# Side-chain swaps in a minibinder modelled against FliT

The target was the flagellar protein FliT from Motiliproteus, or possibly one domain of it. Its site was largely helical, with leucines, a methionine and a tryptophan interspersed among polar and charged side chains. The binder was a three-helix protein of 74 residues. Structures and outcomes alike came from computational prediction, not from measurement in an assay.

Target sequence: MTSTQIDLNGLISEVDQALRLGQELIEALETVKTEDELLPVLERRQQQLMSLPLERLQGVVLPSALTDKLSKLWQQDGQITDLAIQQRRAVSQAIKTFRKGQSGVKTYQNISQQSR

Starting binder sequence: MSKKEKEITIELFLAQIQARIKLARLLDKEERKEIIEYMKIILEDIKEDAPDASEEVKKWFTYAENLLKLLEEN

Predicted starting complex, target first:
């Protein structure tokens, strides 16, 4: 289907599934599950996220029900990123740099200096 | 840190890079530009930090690079 029409109810359902998988991942990170338990949840969430047709939403007026859930998805993803760094702390510079950018600052100059 | 723990940590980190790139579509054009530049730096740092990456980690890394190219193009 190449039309500009989007199945908004189907998309809401897909975002709900992404949110559900995100909660599952949060639980796994909080309980420090083994790699065998953690990786399938991570992969399932990634597959669900990557299936979302977010590129088709650019310029489209969306109902508040959908924008609210997308905002929650963005916030949840930030929470998962913080937990992943916190629970699986590696002392690599890349992880510390990613966490700073997660906080939403434009510290582009700082990131460039750290990478050099 | 054990090799196993290092690998799952890198996979988690790459998964979050992929997720942030995917969700960056929700941001306005200027914020997306900032994310793109930021992710380029991050991915280069990971490449330098994990020279012994497994084939599994390489798959996560390559996919993140592909997502970033697509985001930059549109």
């Amino acid at each position: 289907m190449t039309s500009t029409q989007i199945d908004l109810n189907g998309l809401i359902s897909e975002v709900d599934q992404a949110l559900r998988l995100g909660q599952e991942l949060i639980e796994a990170l909080e309980t420090v599950k083994t790699e065998d338990e953690l990786l399938p949840v991570l992969e399932r969430r990634q597959q669900q996220l990557m299936s979302l047709p977010l590129e088709r939403l650019q310029g489209v007026v969306l109902p508040s029900a959908l924008t609210d859930k997308l905002s929650k998805l963005w916030q949840q993803d930030g929470q998962i990123t913080d937990l992943a760094i916190q629970q699986r702390r590696a002392v690599s510079q890349a992880i510390k740099t990613f966490r700073k950018g997660q906080s939403g600052v434009k510290t582009y100059q700082n990131i460039s200096q750290q990478s050099r | 840190m054990s090799k196993k723990e290092k690998e799952i940590t890198i996979e988690l980190f790459l998964a979050q890079i992929q997720a942030r790139i995917k969700l960056a579509r929700l941001l306005d054009k200027e914020e997306r530009k900032e994310i793109i530049e930021y992710m380029k730096i991050i991915l280069e740092d990971i490449k330098e930090d994990a020279p012994d990456a497994s084939e599994e980690v390489k798959k996560w890394f390559t996919y993140a690079e592909n997502l970033l190219k697509l985001l930059e193009e549109n």

Initially, binder helix 1 made most of the contacts, running from target Glu35 and Leu39 past Asp77 to Leu54 and Trp74. Helix 3 lay alongside, against target Gln46 and Met50. A script chose the swaps, and each mutant was built on and compared with the reference, the best design up to that point.

## 1. E11K, L27G and R32I

The mutant carrying E11K, L27G and R32I came out far behind in the prediction and was discarded. Binder Leu27, in the loop after helix 1, had rested on target Trp74, whereas glycine made no lasting contact. Lys11 settled against target Leu39, Ile32 lost arginine's marginal contact with target Gln58, and the pose shifted. Uncovering the tryptophan was a plausible cost, although no swap was isolated.

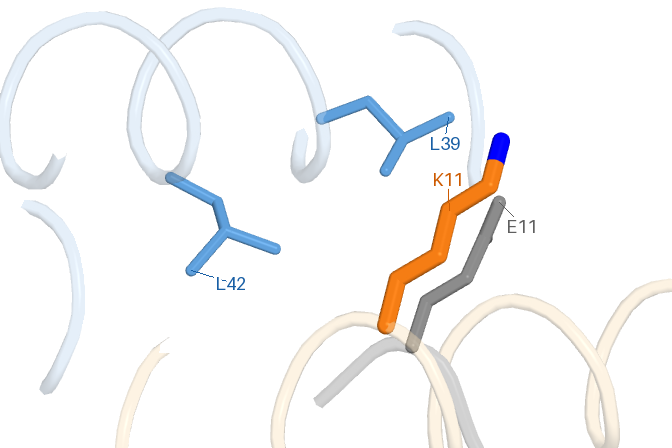
E11K is shown near target Leu39 and Leu42, with the old side chain gray, the new one orange and target residues blue. In every panel, a dashed line is a polar contact in that particular model; the text counts only contacts that most of the models share.

## 2. M1Y, L23Y and R32L

With M1Y, L23Y and R32L, the modelled interface deteriorated sharply, and the binder could not be placed reliably. Its Met1 and Arg32 had contributed little contact, but Leu23 in helix 1 had fitted against target Leu73, Trp74 and Asp77. Tyrosine may have been too bulky for that space. The starting design remained the reference.

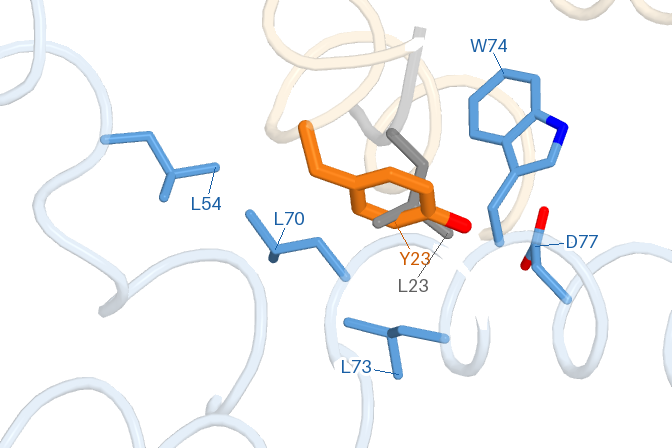
L23Y is shown among target Leu54, Leu70, Leu73, Trp74 and Asp77.

## 3. R20A, K22E and M39Q

Combining R20A, K22E and M39Q put the mutant far behind, without a dependable pose, and it was dropped. In helix 1, Arg20 had formed a salt bridge with target Asp77, and Lys22 another with target Glu55; both had also donated hydrogen bonds to the target backbone. Alanine could supply neither interaction, and glutamate would face a like charge. These changes probably mattered more than replacing binder Met39, which had no stable target partner.

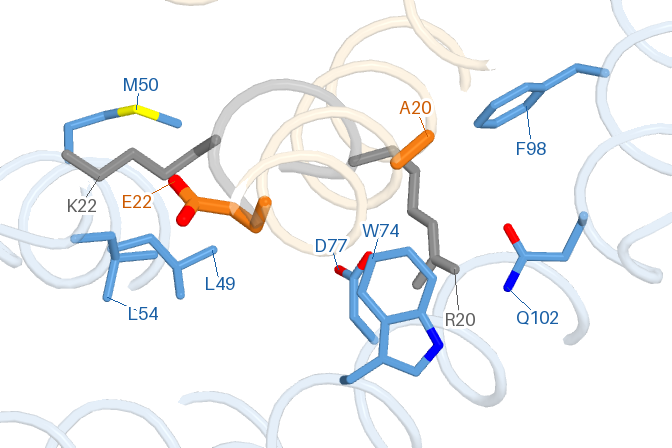
K22E and R20A are overlaid on the reference pose near target Met50, Leu54, Trp74 and Asp77.

## 4. K4R

The single swap K4R left the prediction essentially level and was not adopted. Near the start of helix 1, Lys4 had only grazed target Glu35, while arginine lay more fully against it. The positive charge was conserved, and the added contact at this edge apparently counted for little.

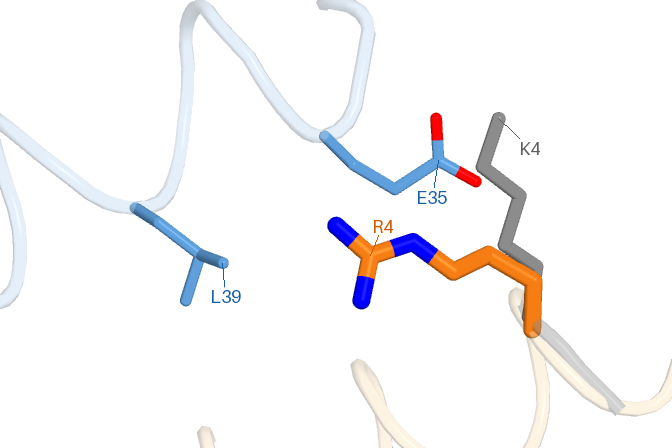
K4R is shown beside target Glu35 and Leu39.

## 5. Y38L

The Y38L mutant came out behind, so tyrosine was retained. From helix 2, Tyr38 had reached target Ile111, but the shorter leucine found no steady partner. The binder shifted, bringing its Ile35 onto target Trp74 while its Trp60 left target Leu42 and Gln46. The reach of the aromatic ring may therefore have helped to orient the whole bundle.

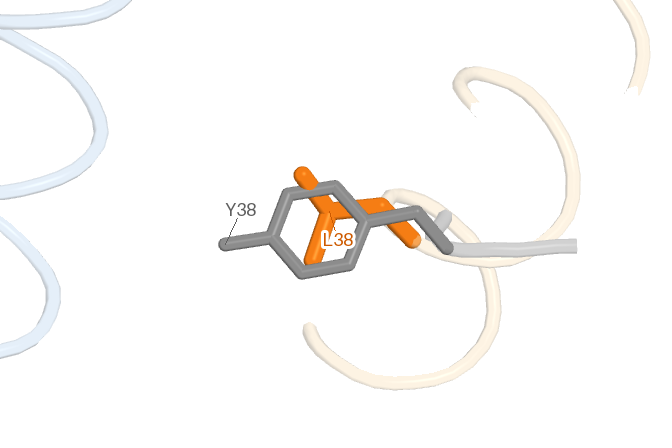
Y38L is shown with the old binder overlaid on the new pose and no target residue near enough to draw.

## 6. E11R, A19G and R20P

A large deterioration followed E11R, A19G and R20P, and none was kept. The model gave no trustworthy pose. Binder Glu11 and Ala19 had touched the target only lightly, whereas Arg20 had engaged target Trp74 and Asp77. Proline lacks the amide hydrogen needed within a helix and glycine favors flexibility, so the adjacent pair may have disrupted helix 1 as well as removing arginine's contacts.

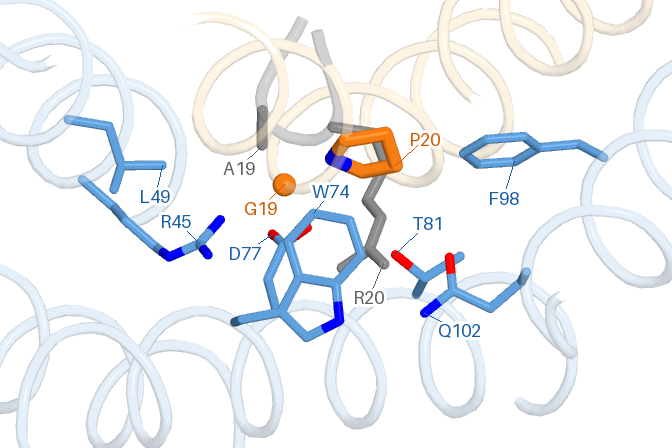
R20P and A19G are overlaid on the reference pose near target Arg45, Leu49, Trp74 and Asp77.

## 7. Q16R, L27F and L67K

Together, Q16R, L27F and L67K fell far behind the reference, which stayed in place. Binder Gln16, midway along helix 1, had hydrogen-bonded to target Arg45, Asp77 and Thr81. Arginine gained a salt bridge to that aspartate but brought positive charge close to target Arg45. Phe27 maintained contact with target Trp74 and added Ile111. In the shifted pose, binder Lys67 and Tyr63 were off target Met50, and binder Trp60 also lost packing. Charge repulsion and loosening of helix 3 were both possible causes.

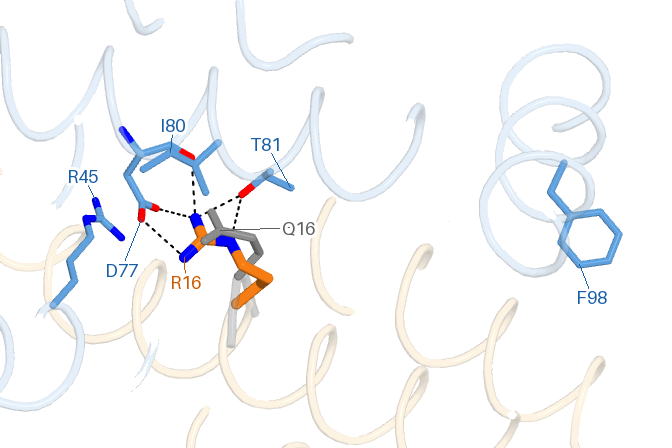
Q16R is shown with target Arg45, Asp77, Ile80 and Thr81.

## 8. R20V, L26V and E37I

The modelled interface deteriorated greatly under R20V, L26V and E37I, leaving the pose uncertain and the reference unchanged. Valine could not reproduce the polar contacts of binder Arg20, and at position 26 it offered less reach toward target Leu54 and Leu70. Two β-branched residues may also have destabilized helix 1. Glu37, in binder helix 2, had made no persistent target contact.

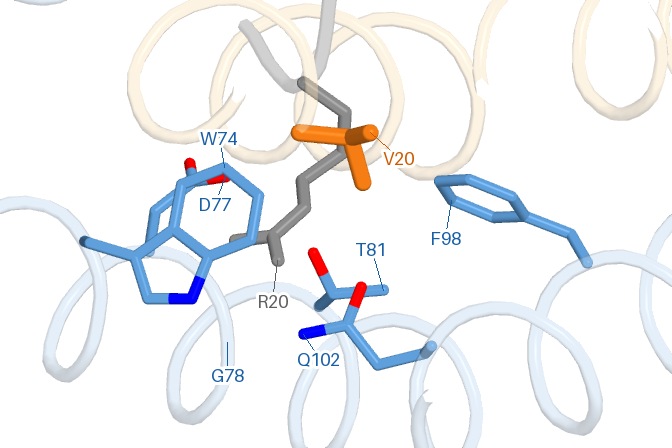
R20V is overlaid on the reference pose beside target Trp74, Asp77, Gly78 and Thr81.

## 9. E5Y, R25Q and N74Y

The prediction placed E5Y, R25Q and N74Y far behind, and the set was rejected. Arg25, late in helix 1, had lain against target Leu54 and Glu55; Gln25 instead made a backbone hydrogen bond to target Gln58. Tyr5 reached target Val91, while the binder's terminal Tyr74 stayed free. As the pose moved, binder Trp60 and Tyr63 lost packing, which may have outweighed the new contacts.

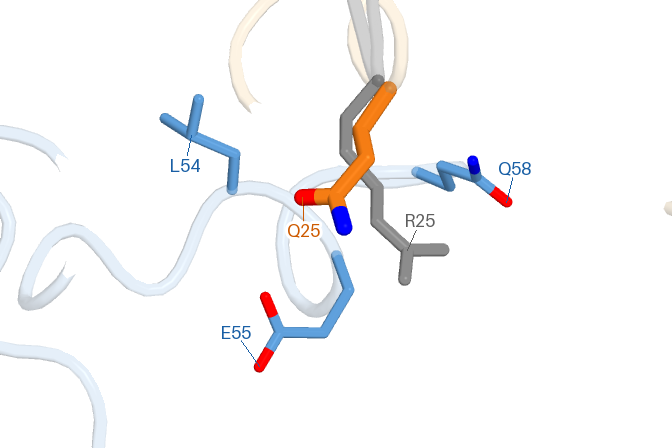
R25Q is shown near target Leu54, Glu55 and Gln58.

## 10. F13M

F13M made no appreciable difference to the outcome, and phenylalanine stayed. In helix 1, Phe13 had lacked a consistent contact, whereas methionine nestled against target Ala84, Ile85 and Arg88. The binder also shifted, gaining some contacts but losing those of its Thr9 with target Arg88 and its Leu67 with target Met50, among others. Gains and losses appeared to cancel.

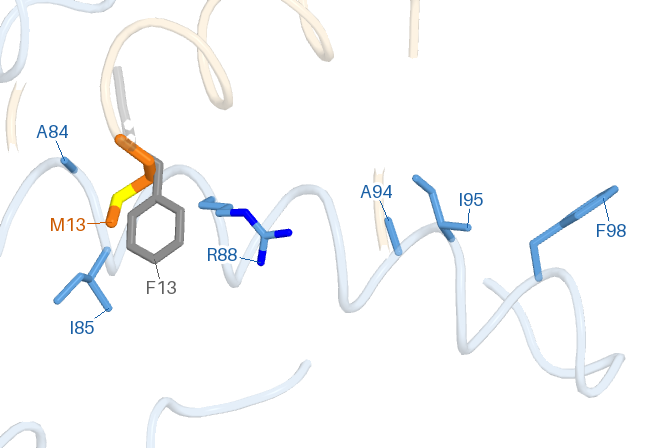
F13M is shown with target Ala84, Ile85, Arg88 and Ile95.

## 11. K22W

With K22W alone, the mutant came out behind and was set aside. Binder Lys22 had hydrogen-bonded to the backbone of target Met50 and Leu52 and paired with Glu55. Tryptophan preserved packing against target Met50 and Leu54 and bonded to the Leu49 backbone instead, but lost the salt bridge. A larger nonpolar surface seemed not to compensate for lysine's charged tip.

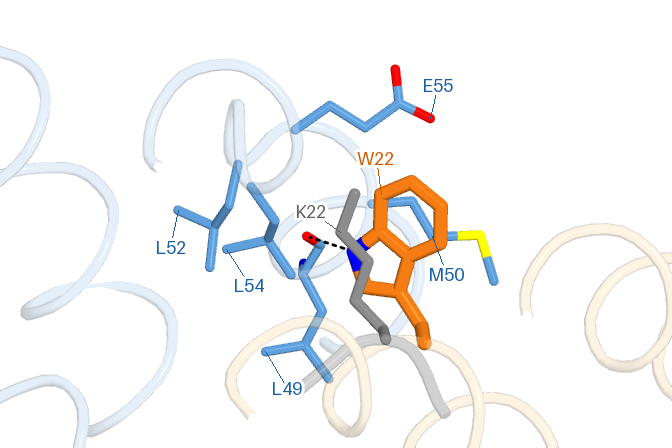
K22W is shown among target Leu49, Met50, Leu52, Leu54 and Glu55.

## 12. L12Y, R32N and D45N

The swaps L12Y, R32N and D45N caused a severe deterioration, with no credible pose, and were not carried forward. Leu12 in helix 1 had occupied a hydrophobic patch formed by target Leu29, Leu42 and Ala84. A larger ring bearing a hydroxyl probably fitted poorly there. The two helix 2 positions had made little or no contact, though their swaps could not be excluded as causes.

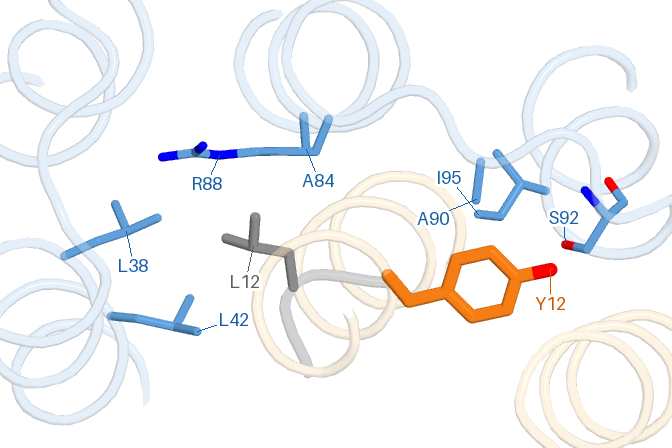
L12Y is overlaid on the reference pose near target Leu38, Leu42, Ala84 and Arg88.

## 13. A19S

The A19S mutant came out ahead in the prediction and became the reference. Like alanine, serine at this helix 1 position only brushed target Arg45, Gln46, Leu49, Met50 and Asp77, so these contacts did not explain the gain. A small hydroxyl may have suited the partly polar surroundings.

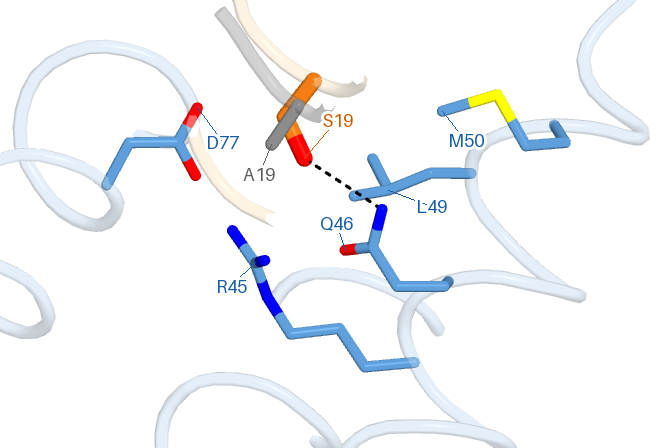
A19S is shown among target Arg45, Gln46, Leu49, Met50 and Asp77.

## 14. K6R, Q16A and L23Q

When K6R, Q16A and L23Q were added to helix 1, the modelled interface improved, and all three joined Ser19 in the new reference. Leu23 had contacted target Leu73 and Trp74, with a backbone hydrogen bond to Tyr108. Glutamine kept the packing and hydrogen-bonded instead to target Asp77 and the Trp74 backbone. Gln16, which by then lay against target Ile80 and Phe98, gave way to an alanine resting on Asp77, while Arg6 merely skimmed target Arg88.

Binder Leu12, Phe13 and Leu26 gained packing, although Arg20 lost its salt bridge to target Asp77. The rearrangement around that aspartate may have been favorable, but no single swap could be credited.

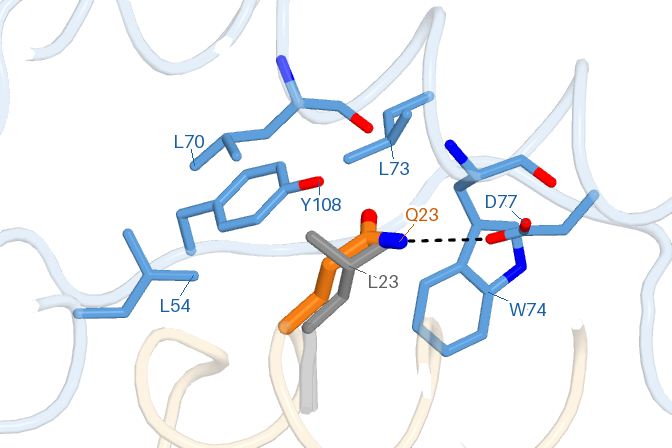
L23Q is shown with target Leu73, Trp74, Asp77 and Tyr108.

## 15. K22L

On its own, K22L left the mutant far behind the new reference, and lysine was kept. No reliable pose emerged. Leucine could offer nonpolar contact, but neither lysine's hydrogen bonds to the target backbone nor its salt bridge with target Glu55. Tryptophan, which could still donate a hydrogen bond, had been less damaging in the earlier background, suggesting that this position favored a donor, preferably a positive one.

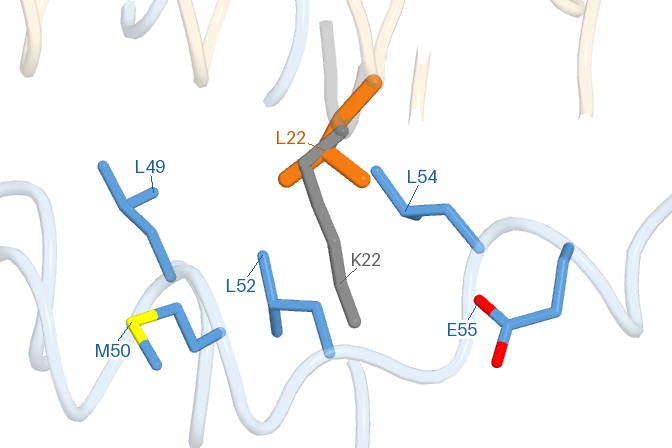
K22L is shown near target Met50, Leu52, Leu54 and Glu55.

## 16. K4R

Tried on the updated reference, K4R came out roughly even and was not retained. Binder Lys4 already lay against target Glu35; arginine kept that contact and added a salt bridge to target Asp36, while binder Leu12 lost touch with target Ile80. A peripheral ion pair competes with water, which may explain the lack of benefit.

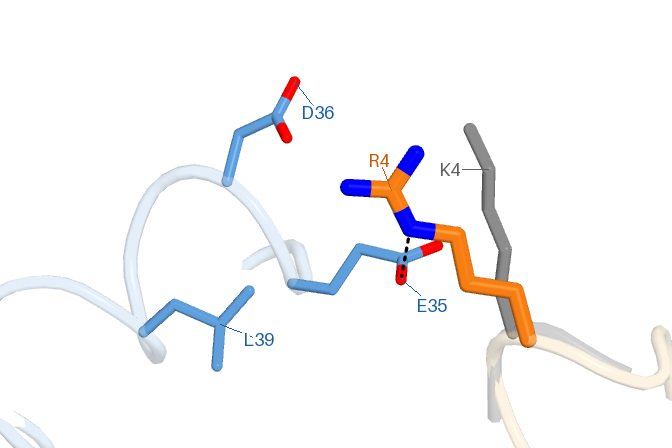
K4R is shown beside target Glu35, Asp36 and Leu39.

## 17. M1L, R20M and D49E

With M1L, R20M and D49E, the modelled interface deteriorated steeply, and the reference stood. Met20 still touched target Trp74 and Phe98, but lacked arginine's hydrogen bond to the Trp74 backbone and its contacts with Asp77 and Gln102. Leu1 added contact with target Gln87, and Glu49 in helix 2 bonded to the backbone of target Ser92 and Gln93. Binder Leu26 and Leu27 lost packing. The missing arginine was a likely contributor, though it was never replaced in isolation.

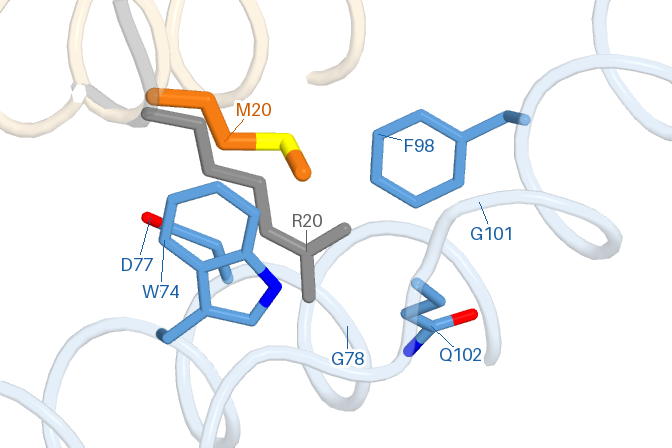
R20M is shown with target Trp74, Asp77, Phe98 and Gln102.

## The resulting design and the preferences of the site

The best design was mutant 14, which carried K6R, Q16A, A19S and L23Q and came out far ahead of the start in the prediction.

Final binder sequence: MSKKEREITIELFLAAIQSRIKQARLLDKEERKEIIEYMKIILEDIKEDAPDASEEVKKWFTYAENLLKLLEEN

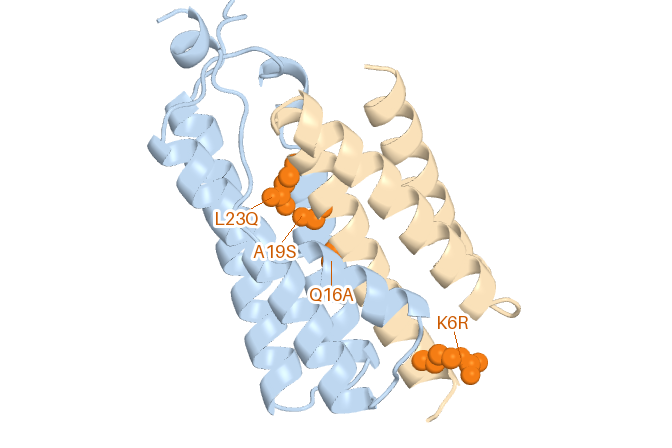
The whole final complex is shown with the target pale blue, the binder pale orange and side chains differing from the start as orange spheres.

The predictions favored a binder whose first helix presented a polar center between hydrophobic ends. At one end, binder Ile8 and Leu12 covered a patch including target Leu38, Leu39 and Leu42. At the other, binder Leu26 and the adjoining Leu27 met target Leu54 and Trp74, respectively. Between them, small residues at binder positions 16 and 19 and a glutamine at 23 were favored in combination, with Ser19 and Gln23 both hydrogen-bonding to target Asp77 in the final model.

Long, positive hydrogen-bond donors were preferred at binder positions 20 and 22. The case for Lys22 rested on single swaps, whereas that for Arg20 came only from combinations. Support came from the aromatic Tyr38 of helix 2, finally against target Phe98, and apparently from Trp60, Tyr63 and Leu67 of helix 3, spread over target Leu42, Gln46 and Met50.

The predictions disfavored hydrophobic replacements for binder Lys22 and leucine in place of Tyr38. Less directly, they argued against removing binder Arg20, placing tyrosine at 12 or 23, bringing positive charge near target Arg45, or putting glycine and proline within helix 1. Extra contacts at binder positions 4 and 13 brought no net predicted gain.